Shaping a minibinder against a CdiI immunity protein

The target is a CdiI immunity protein domain-containing protein from Lachnospiraceae, and the sequence used here may be just one domain of it. The binding site spans helices and loops, mixing aromatic and small residues with acidic ones.

Target sequence: MNRFEIVKKYIDEYDYYDLLACGAPNDEFDSYSRKFANTITEKDSIEDIARLISETIDKAFAEEIKPEKFLETAKLIRKELYGDSE

Starting minibinder, 93 residues: NELQEAIKEISEKVGHPEEQVKVVVYKGMKEGMSPELAIKVVHLALGLEPVTVSKEEVELIKKEFKALEKFKDSGLLLVHEVYNGLEKFLKSQ

Predicted structure:
Amino acid sequence: MNRFEIVKKYIDEYDYYDLLACGAPNDEFDSYSRKFANTITEKDSIEDIARLISETIDKAFAEEIKPEKFLETAKLIRKELYGDSE
Amino acid sequence: NELQEAIKEISEKVGHPEEQVKVVVYKGMKEGMSPELAIKVVHLALGLEPVTVSKEEVELIKKEFKALEKFKDSGLLLVHEVYNGLEKFLKSQ
């Protein structure tokens, strides 16, 4: 899978507010996943990635979301992009 | 498509992001509303136009109202407004 496909898998699994589960189109979160795939580098920690996700979602939904909500998603993304264990 | 245009129209009319409108619309559809009813219910809750609903549609509105309760204080201002509008509507039934 390319970088976008890796990120999309985990962002769609998180499924913010269950939009995909409630019937939103497959590409509902793709603009965010493309941004993340183009922004994340190997130097970004799990916490840096979680903050990127939360800040992007805050802007899109006009809601403050704590980065902690995305720590597991960020961990999985970083692991698959760069091969980190744990 | 017609659903996405209706979402955009509501967003522009009320000044909240389309993403917040989508939360309300797709939650209604999850509870069994047609796309048309889900949009109509948003208009009803926000007082955007006169809306008439059947007894069966009122039951779907009750389901969405319950489903939105956990999000009413989430920081999504539109969800808060819709929740309050549905509460007022349901009390009048």
């Amino acid at each position: 899978m390319n970088r976008f496909e890796i990120v999309k898998k985990y962002i769609d699994e998180y499924d913010y507010y269950d939009l995909l589960a409630c019937g939103a189109p497959n590409d509902e979160f793709d603009s965010y996943s493309r941004k993340f795939a183009n922004t994340i580098t190997e130097k970004d920690s799990i916490e840096d990635i979680a903050r990127l996700i939360s800040e992007t979602i805050d802007k899109a939904f006009a809601e403050e979301i704590k980065p902690e909500k995305f720590l597991e998603t960020a961990k999985l993304i970083r692991k698959e992009l760069y091969g980190d264990s744990e | 498509n017609e659903l996405q245009e209706a979402i955009k129209e509501i967003s522009e009319k009320v000044g909240h992001p389309e993403e917040q409108v989508k939360v309300v619309v797709y939650k209604g559809m999850k509870e069994g509303m047609s796309p048309e009813l889900a949009i109509k219910v948003v208009h009803l809750a926000l007082g955007l136009e006169p809306v008439t609903v059947s007894k069966e549609e009122v039951e779907l509105i009750k389901k969405e109202f319950k489903a939105l309760e956990k999000f009413k204080d989430s920081g999504l201002l539109l969800v808060h407004e819709v929740y309050n509008g549905l509460e007022k509507f349901l009390k009048s039934q």

All structures and outcomes described here are computed predictions, not laboratory measurements.

On the target, Tyr17, Leu19 and Phe61 offer hydrophobic surface, Cys22 leads into a loop running to Pro25, and Asp18, Glu28 and Glu63 supply negative charge. The binder meets this site mainly with its second helix, its fourth helix and nearby loops. Each variant is made from, and compared with, the best design so far, called the baseline.

What does Lys27Glu, a charge reversal in the binder's second helix, do? It is predicted to weaken binding. Lys27 forms a salt bridge with target Asp18, hydrogen-bonds to the backbone of Tyr17 and rests against Cys22. Glutamate keeps only a faint touch on Cys22, and its charge probably suits the acidic neighborhood poorly.

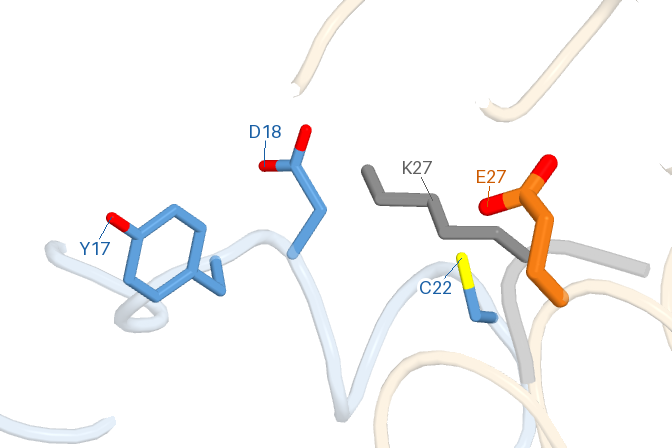
Lys27Glu near target Tyr17, Asp18 and Cys22, with the old side chain gray, the new one orange and target residues blue. Dashes in these pictures mark polar contacts in a single prediction; a bond that most other predictions lack is treated as absent in the text.

How does the binder fare with Lys30Ile/Leu76Thr? It ranks far worse and cannot be placed reliably on the target. In the baseline, Lys30 in the second helix lies against target Cys22, while the loop residue Leu76 meets target Tyr17, Phe61 and Glu63. A smaller, more polar threonine may cover those rings poorly, but the effects of the two mutations cannot be separated.

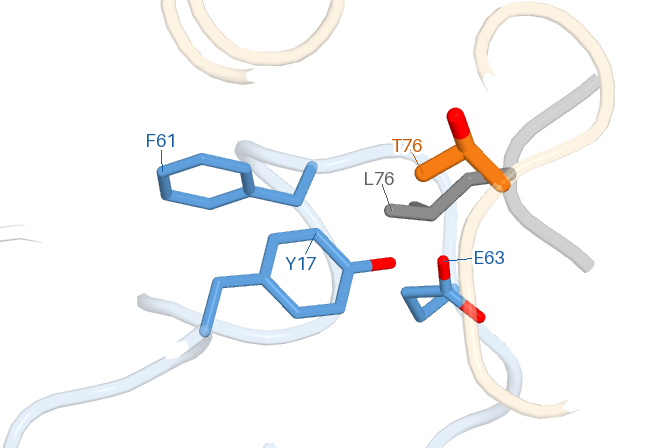
Leu76Thr with target Tyr17, Phe61 and Glu63.

What happens when Val23Ala trims a side chain in the second helix? Predicted affinity decreases sharply. Valine sits against target Tyr17 and Leu19, and with alanine no dependable bound arrangement emerges. Removing two methyl groups plausibly leaves a gap in the hydrophobic contact.

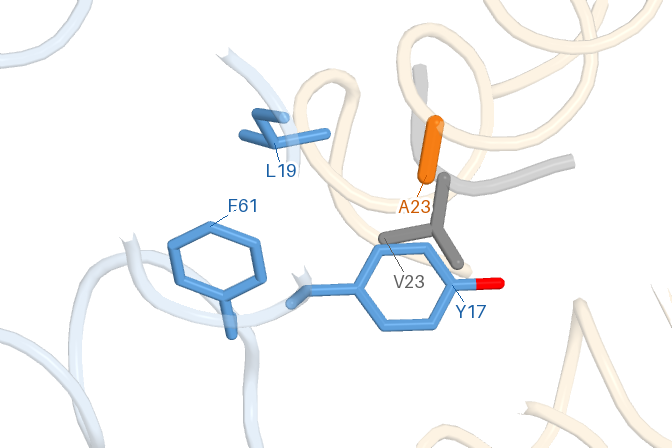
Val23Ala with target Tyr17, Leu19 and Phe61.

How does Gln20Ile, one helical turn earlier, compare? It is far inferior by the score. The binder's glutamine hydrogen-bonds to the backbone of target Phe61, which an isoleucine side chain cannot do. The variant's placement is uncertain, suggesting that this bond helps to position the helix.

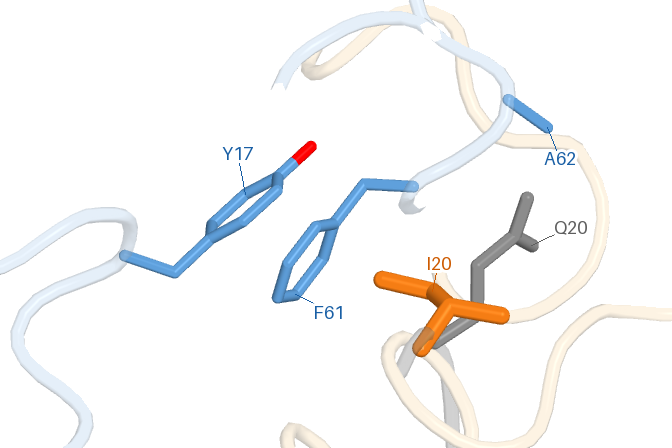
Gln20Ile beside target Tyr17, Phe61 and Ala62.

What comes of Lys30His? This mutation is predicted to boost binding, and it joins the baseline. Histidine lies against target Cys22, as lysine does. Elsewhere, binder Lys70 gains a salt bridge with target Asp18, binder Glu19 is no longer close to the like charge of target Glu28, and binder Tyr26 loses contact with Cys22. The benefit may therefore come from small adjustments that pair charges better across the interface.

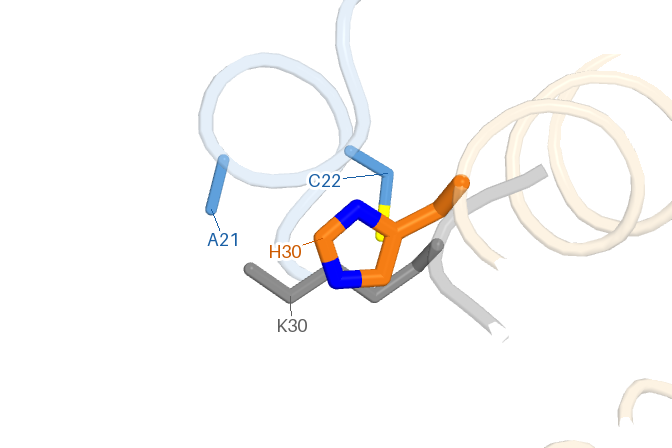
Lys30His beside target Ala21 and Cys22.

What is the effect of Tyr26His/Leu76Met? The pair ranks far worse, and the binder docks differently. Tyr26, in the second helix, covers target Gly23, Ala24 and Pro25, whereas His26 meets Tyr17, Leu19 and Phe61 and hydrogen-bonds to Glu28. Met76 only grazes target Ala62, leaving the patch that leucine occupies. The new contacts apparently fail to replace the old ones, though neither mutation can be blamed alone.

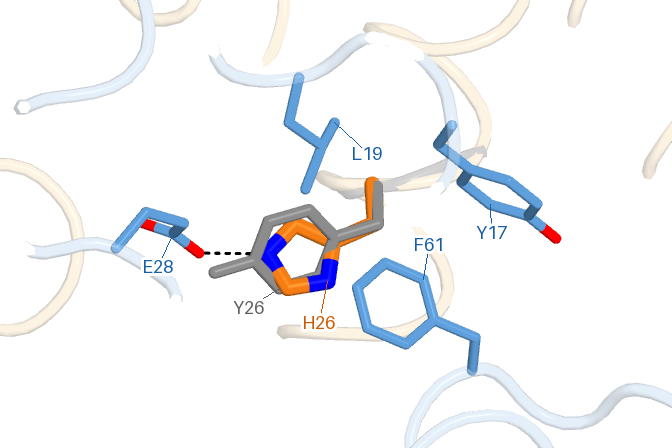
Tyr26His with target Tyr17, Leu19, Glu28 and Phe61, the old binder laid onto the new pose.

What if Leu76Phe puts an aromatic ring in the binder's loop? Binding is predicted to weaken greatly. Leucine fits against target Tyr17, Phe61 and Glu63, but with phenylalanine the binder shifts and the new ring finds no lasting partner. Both residues are hydrophobic, so size or shape is the likely difficulty.

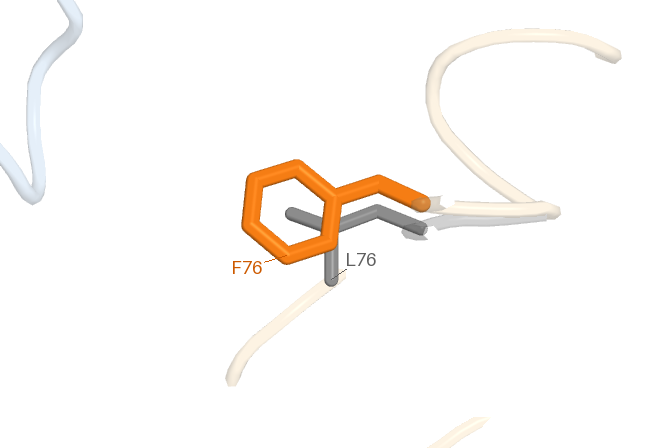
Leu76Phe with the old binder laid onto the new pose and no target residue near enough to draw.

How does Glu19Asp, which shortens an acidic side chain in the second helix, perform? By the score, it is far inferior. Glu19 hydrogen-bonds to target Tyr32 and touches Ala60 and Phe61. Aspartate keeps the hydrogen bond and the Phe61 contact, but loses Ala60 and sits near target Glu28. Glutamate's extra methylene probably adds packing while letting the carboxylate avoid repulsion.

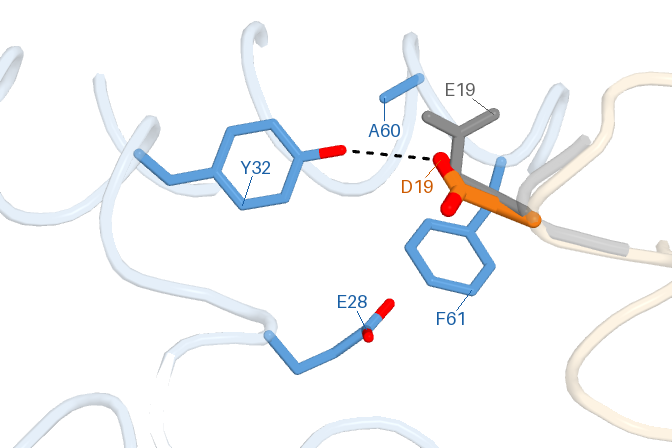
Glu19Asp among target Glu28, Tyr32, Ala60 and Phe61.

What does Val14Thr do in the first helix? Predicted affinity is essentially unchanged, and the baseline keeps valine. Neither residue makes sustained contact with the target, and their similar shapes may explain why the helix tolerates the exchange.

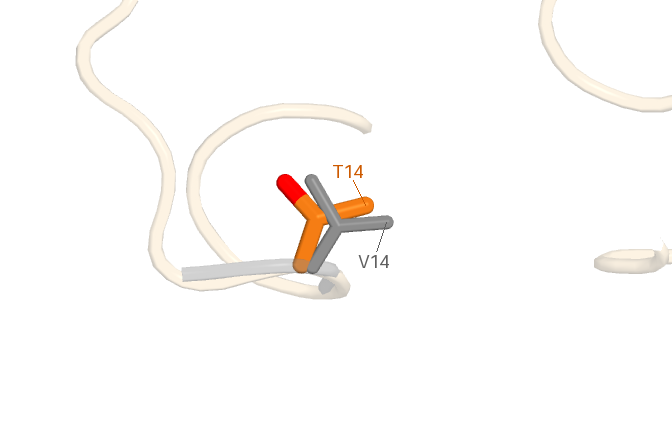
Val14Thr, with no target residue close enough to draw.

What follows from Gln20Asn? The variant ranks far worse, with no trustworthy placement on the target. Asparagine retains the amide but is one carbon shorter, so it may not reach the backbone of target Phe61. Taken with the isoleucine result, this suggests that the position needs both hydrogen-bonding ability and length.

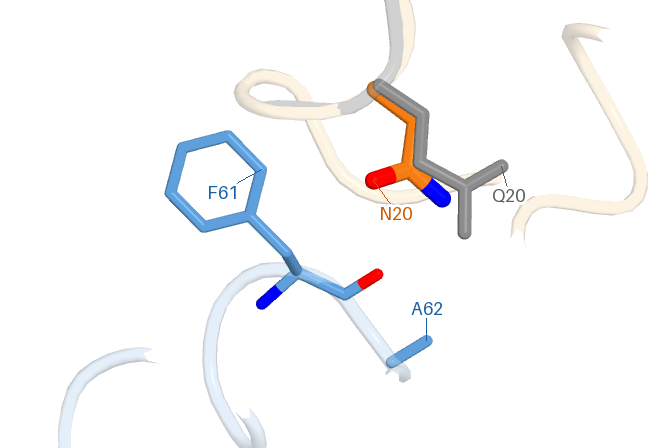
Gln20Asn beside target Phe61 and Ala62.

How does the fourth helix respond to Phe71Met? The mutation is predicted to diminish binding greatly. Phe71 leans on target Tyr17, while methionine meets Ala62 in a rearranged complex. A flexible chain may be a poor substitute for a flat, rigid ring against the target's tyrosine.

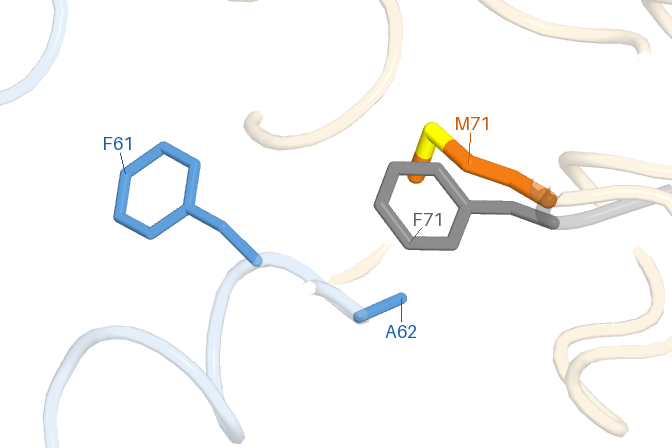
Phe71Met with target Phe61 and Ala62, the old binder laid onto the new pose.

Where does Lys22Ala, in the second helix, leave the design? Predicted affinity decreases steeply. Lys22 lies along target Glu28 and forms a salt bridge with it, whereas alanine merely brushes Leu19 and Glu28. Losing both the complementary charge and the long side chain is the likely cost.

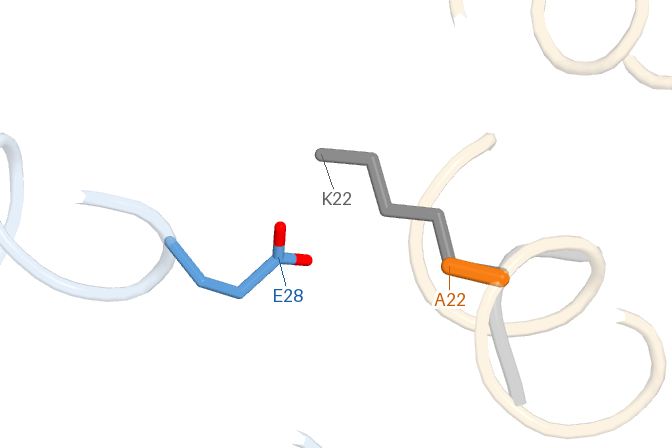
Lys22Ala opposite target Glu28.

What does Leu76Gln bring to the binder's loop? It is much inferior by the score, and the bound arrangement becomes uncertain. Leucine's contacts with target Tyr17 and Phe61 are largely nonpolar. An amide in that setting would probably give up favorable interactions with water for little in return.

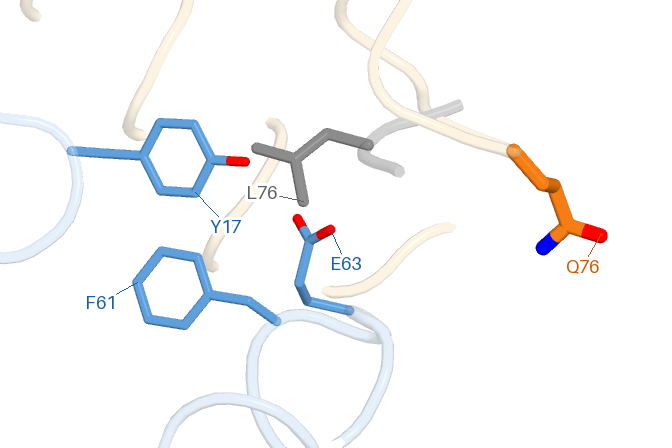
Leu76Gln laid onto the earlier design's pose, with target Tyr17, Phe61 and Glu63.

How do the larger side chains of Gln20Phe/Val23Ile fare? Together they rank far worse and yield no reliable docking. Phenylalanine cannot make glutamine's hydrogen bond to the backbone of target Phe61, and isoleucine may crowd the space where valine meets target Tyr17, Leu19 and Phe61. Because Val23Ile is not isolated, its own effect is unknown.

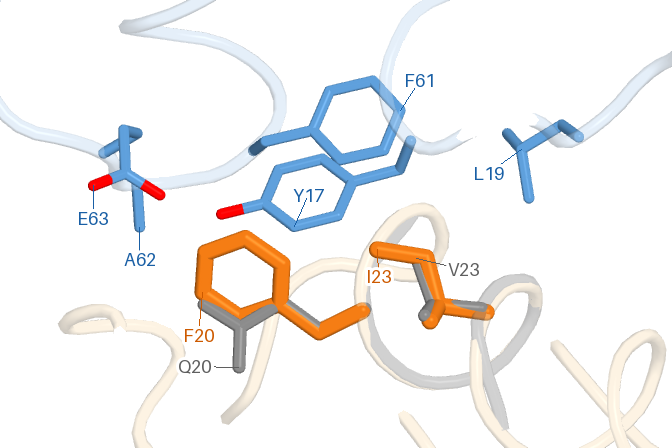
Gln20Phe/Val23Ile laid onto the earlier design's pose, with target Tyr17, Leu19, Phe61, Ala62 and Glu63.

What happens with Tyr26Arg? It is predicted to weaken binding severely. The binder's tyrosine spreads over target Gly23, Ala24 and Pro25, a stretch of compact residues well suited to a broad ring. Flexible, charged arginine probably cannot reproduce that fit, and the variant has no well-defined position on the target.

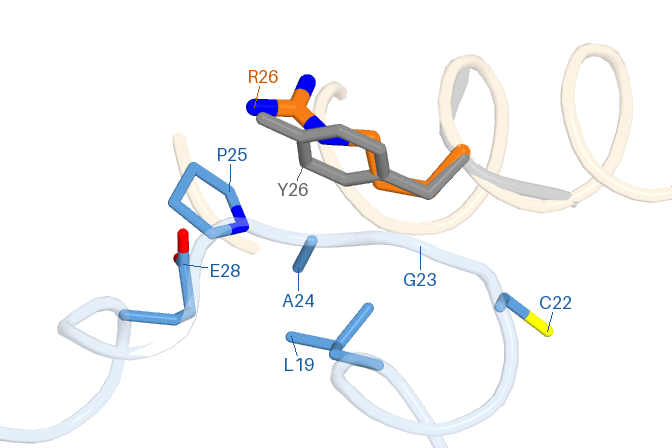
Tyr26Arg laid onto the earlier design's pose, with target Leu19, Cys22 through Pro25, and Glu28.

What does exchanging isomers with Leu76Ile do? Predicted affinity decreases by a wide margin. Isoleucine still touches target Tyr17 and Glu63 but misses Phe61, and binder Tyr26 loses its contact with target Gly23. Since only the branch point moves, this loop position appears to depend on leucine's particular shape.

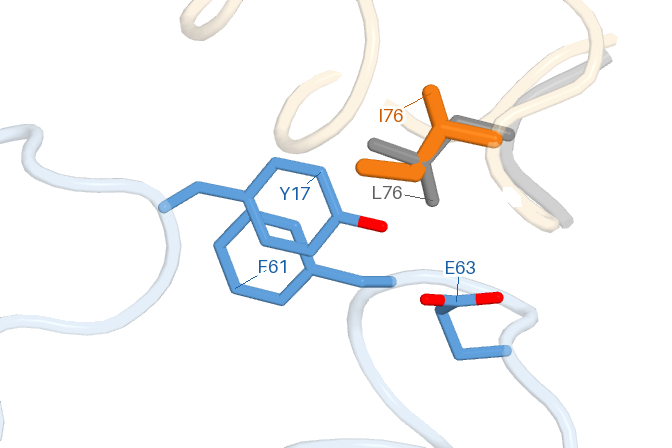
Leu76Ile with target Tyr17, Phe61 and Glu63.

How does His43Tyr/Phe71Trp compare? The pair ranks better, and both mutations enter the baseline. Trp71 keeps the contact with target Tyr17 and extends to Asp18, while binder position 43, in the third helix, has no persistent target contact before or after. The larger ring is a plausible source of the gain, but an indirect contribution from Tyr43 cannot be excluded.

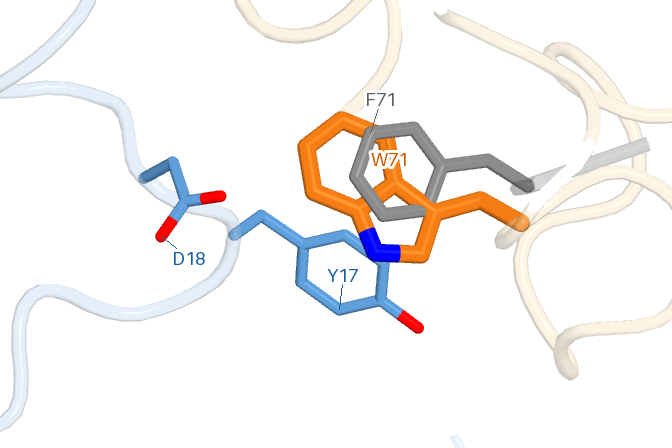
Phe71Trp beside target Tyr17 and Asp18.

What results from Lys27Gln? It is predicted to strengthen binding and is carried forward. In this baseline, binder Lys27 only rests against target Cys22, without its original salt bridge to Asp18, and glutamine just skims Cys22. These contacts do not explain the gain. Perhaps a neutral residue is favorable once lysine has no charged partner, whereas the earlier glutamate both breaks a salt bridge and adds negative charge.

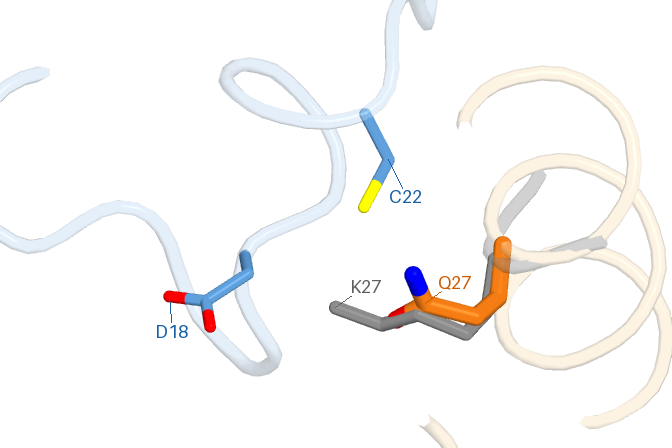
Lys27Gln near target Asp18 and Cys22.

What does Tyr26Arg do on this updated baseline? It again ranks far worse. Here the binder's tyrosine covers target Cys22 as well as Gly23, Ala24 and Pro25, and arginine leaves the docking unresolved. The mutations adopted in between do not seem to reduce the need for that ring.

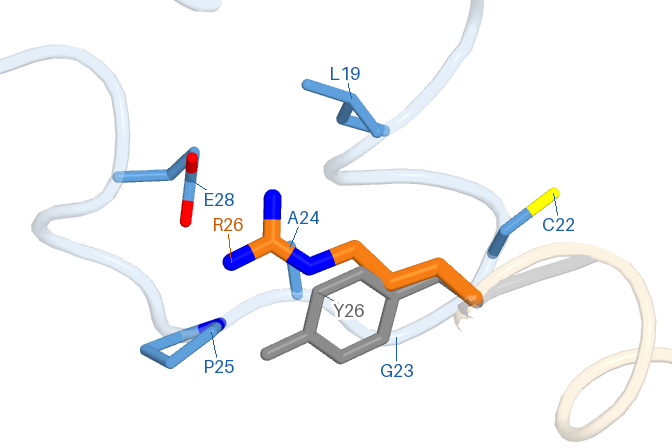
Tyr26Arg overlaid on the preceding baseline's pose, with target Leu19, Cys22 through Pro25, and Glu28.

The best design overall carries Lys27Gln/Lys30His/His43Tyr/Phe71Trp. It ranks far better than the starting binder, and its interface is predicted with confidence.

Final sequence: NELQEAIKEISEKVGHPEEQVKVVVYQGMHEGMSPELAIKVVYLALGLEPVTVSKEEVELIKKEFKALEKWKDSGLLLVHEVYNGLEKFLKSQ

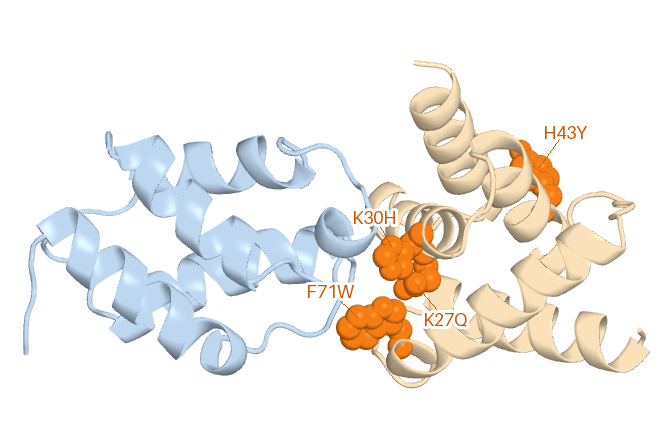
The whole final complex, with the target pale blue, the binder pale orange and side chains that differ from the start as orange spheres.

Against this target, the predictions favor closely fitted hydrophobic side chains around target Tyr17 and Phe61: valine at binder position 23, leucine at 76 and an aromatic ring at 71, where tryptophan ranks best in company with Tyr43. They also favor tyrosine at binder position 26 to cover the target's Cys22 to Pro25 stretch, with histidine at 30 and neutral glutamine at 27 alongside.

The favored polar contacts depend on reach as well as chemistry. Binder Gln20 bonds to the backbone of target Phe61, and binder Glu19 to target Tyr32. Binder Lys22 and Lys70 pair with target Glu28 and Asp18, respectively, while the binder's backbone at Gly75 and Leu76 bonds to target Glu63. The predictions argue against shortening binder residues 19, 20, 22 or 23, making 20 hydrophobic, giving up the rings at 26 or 71, putting an acid at 27, or replacing Leu76, even with its isomer.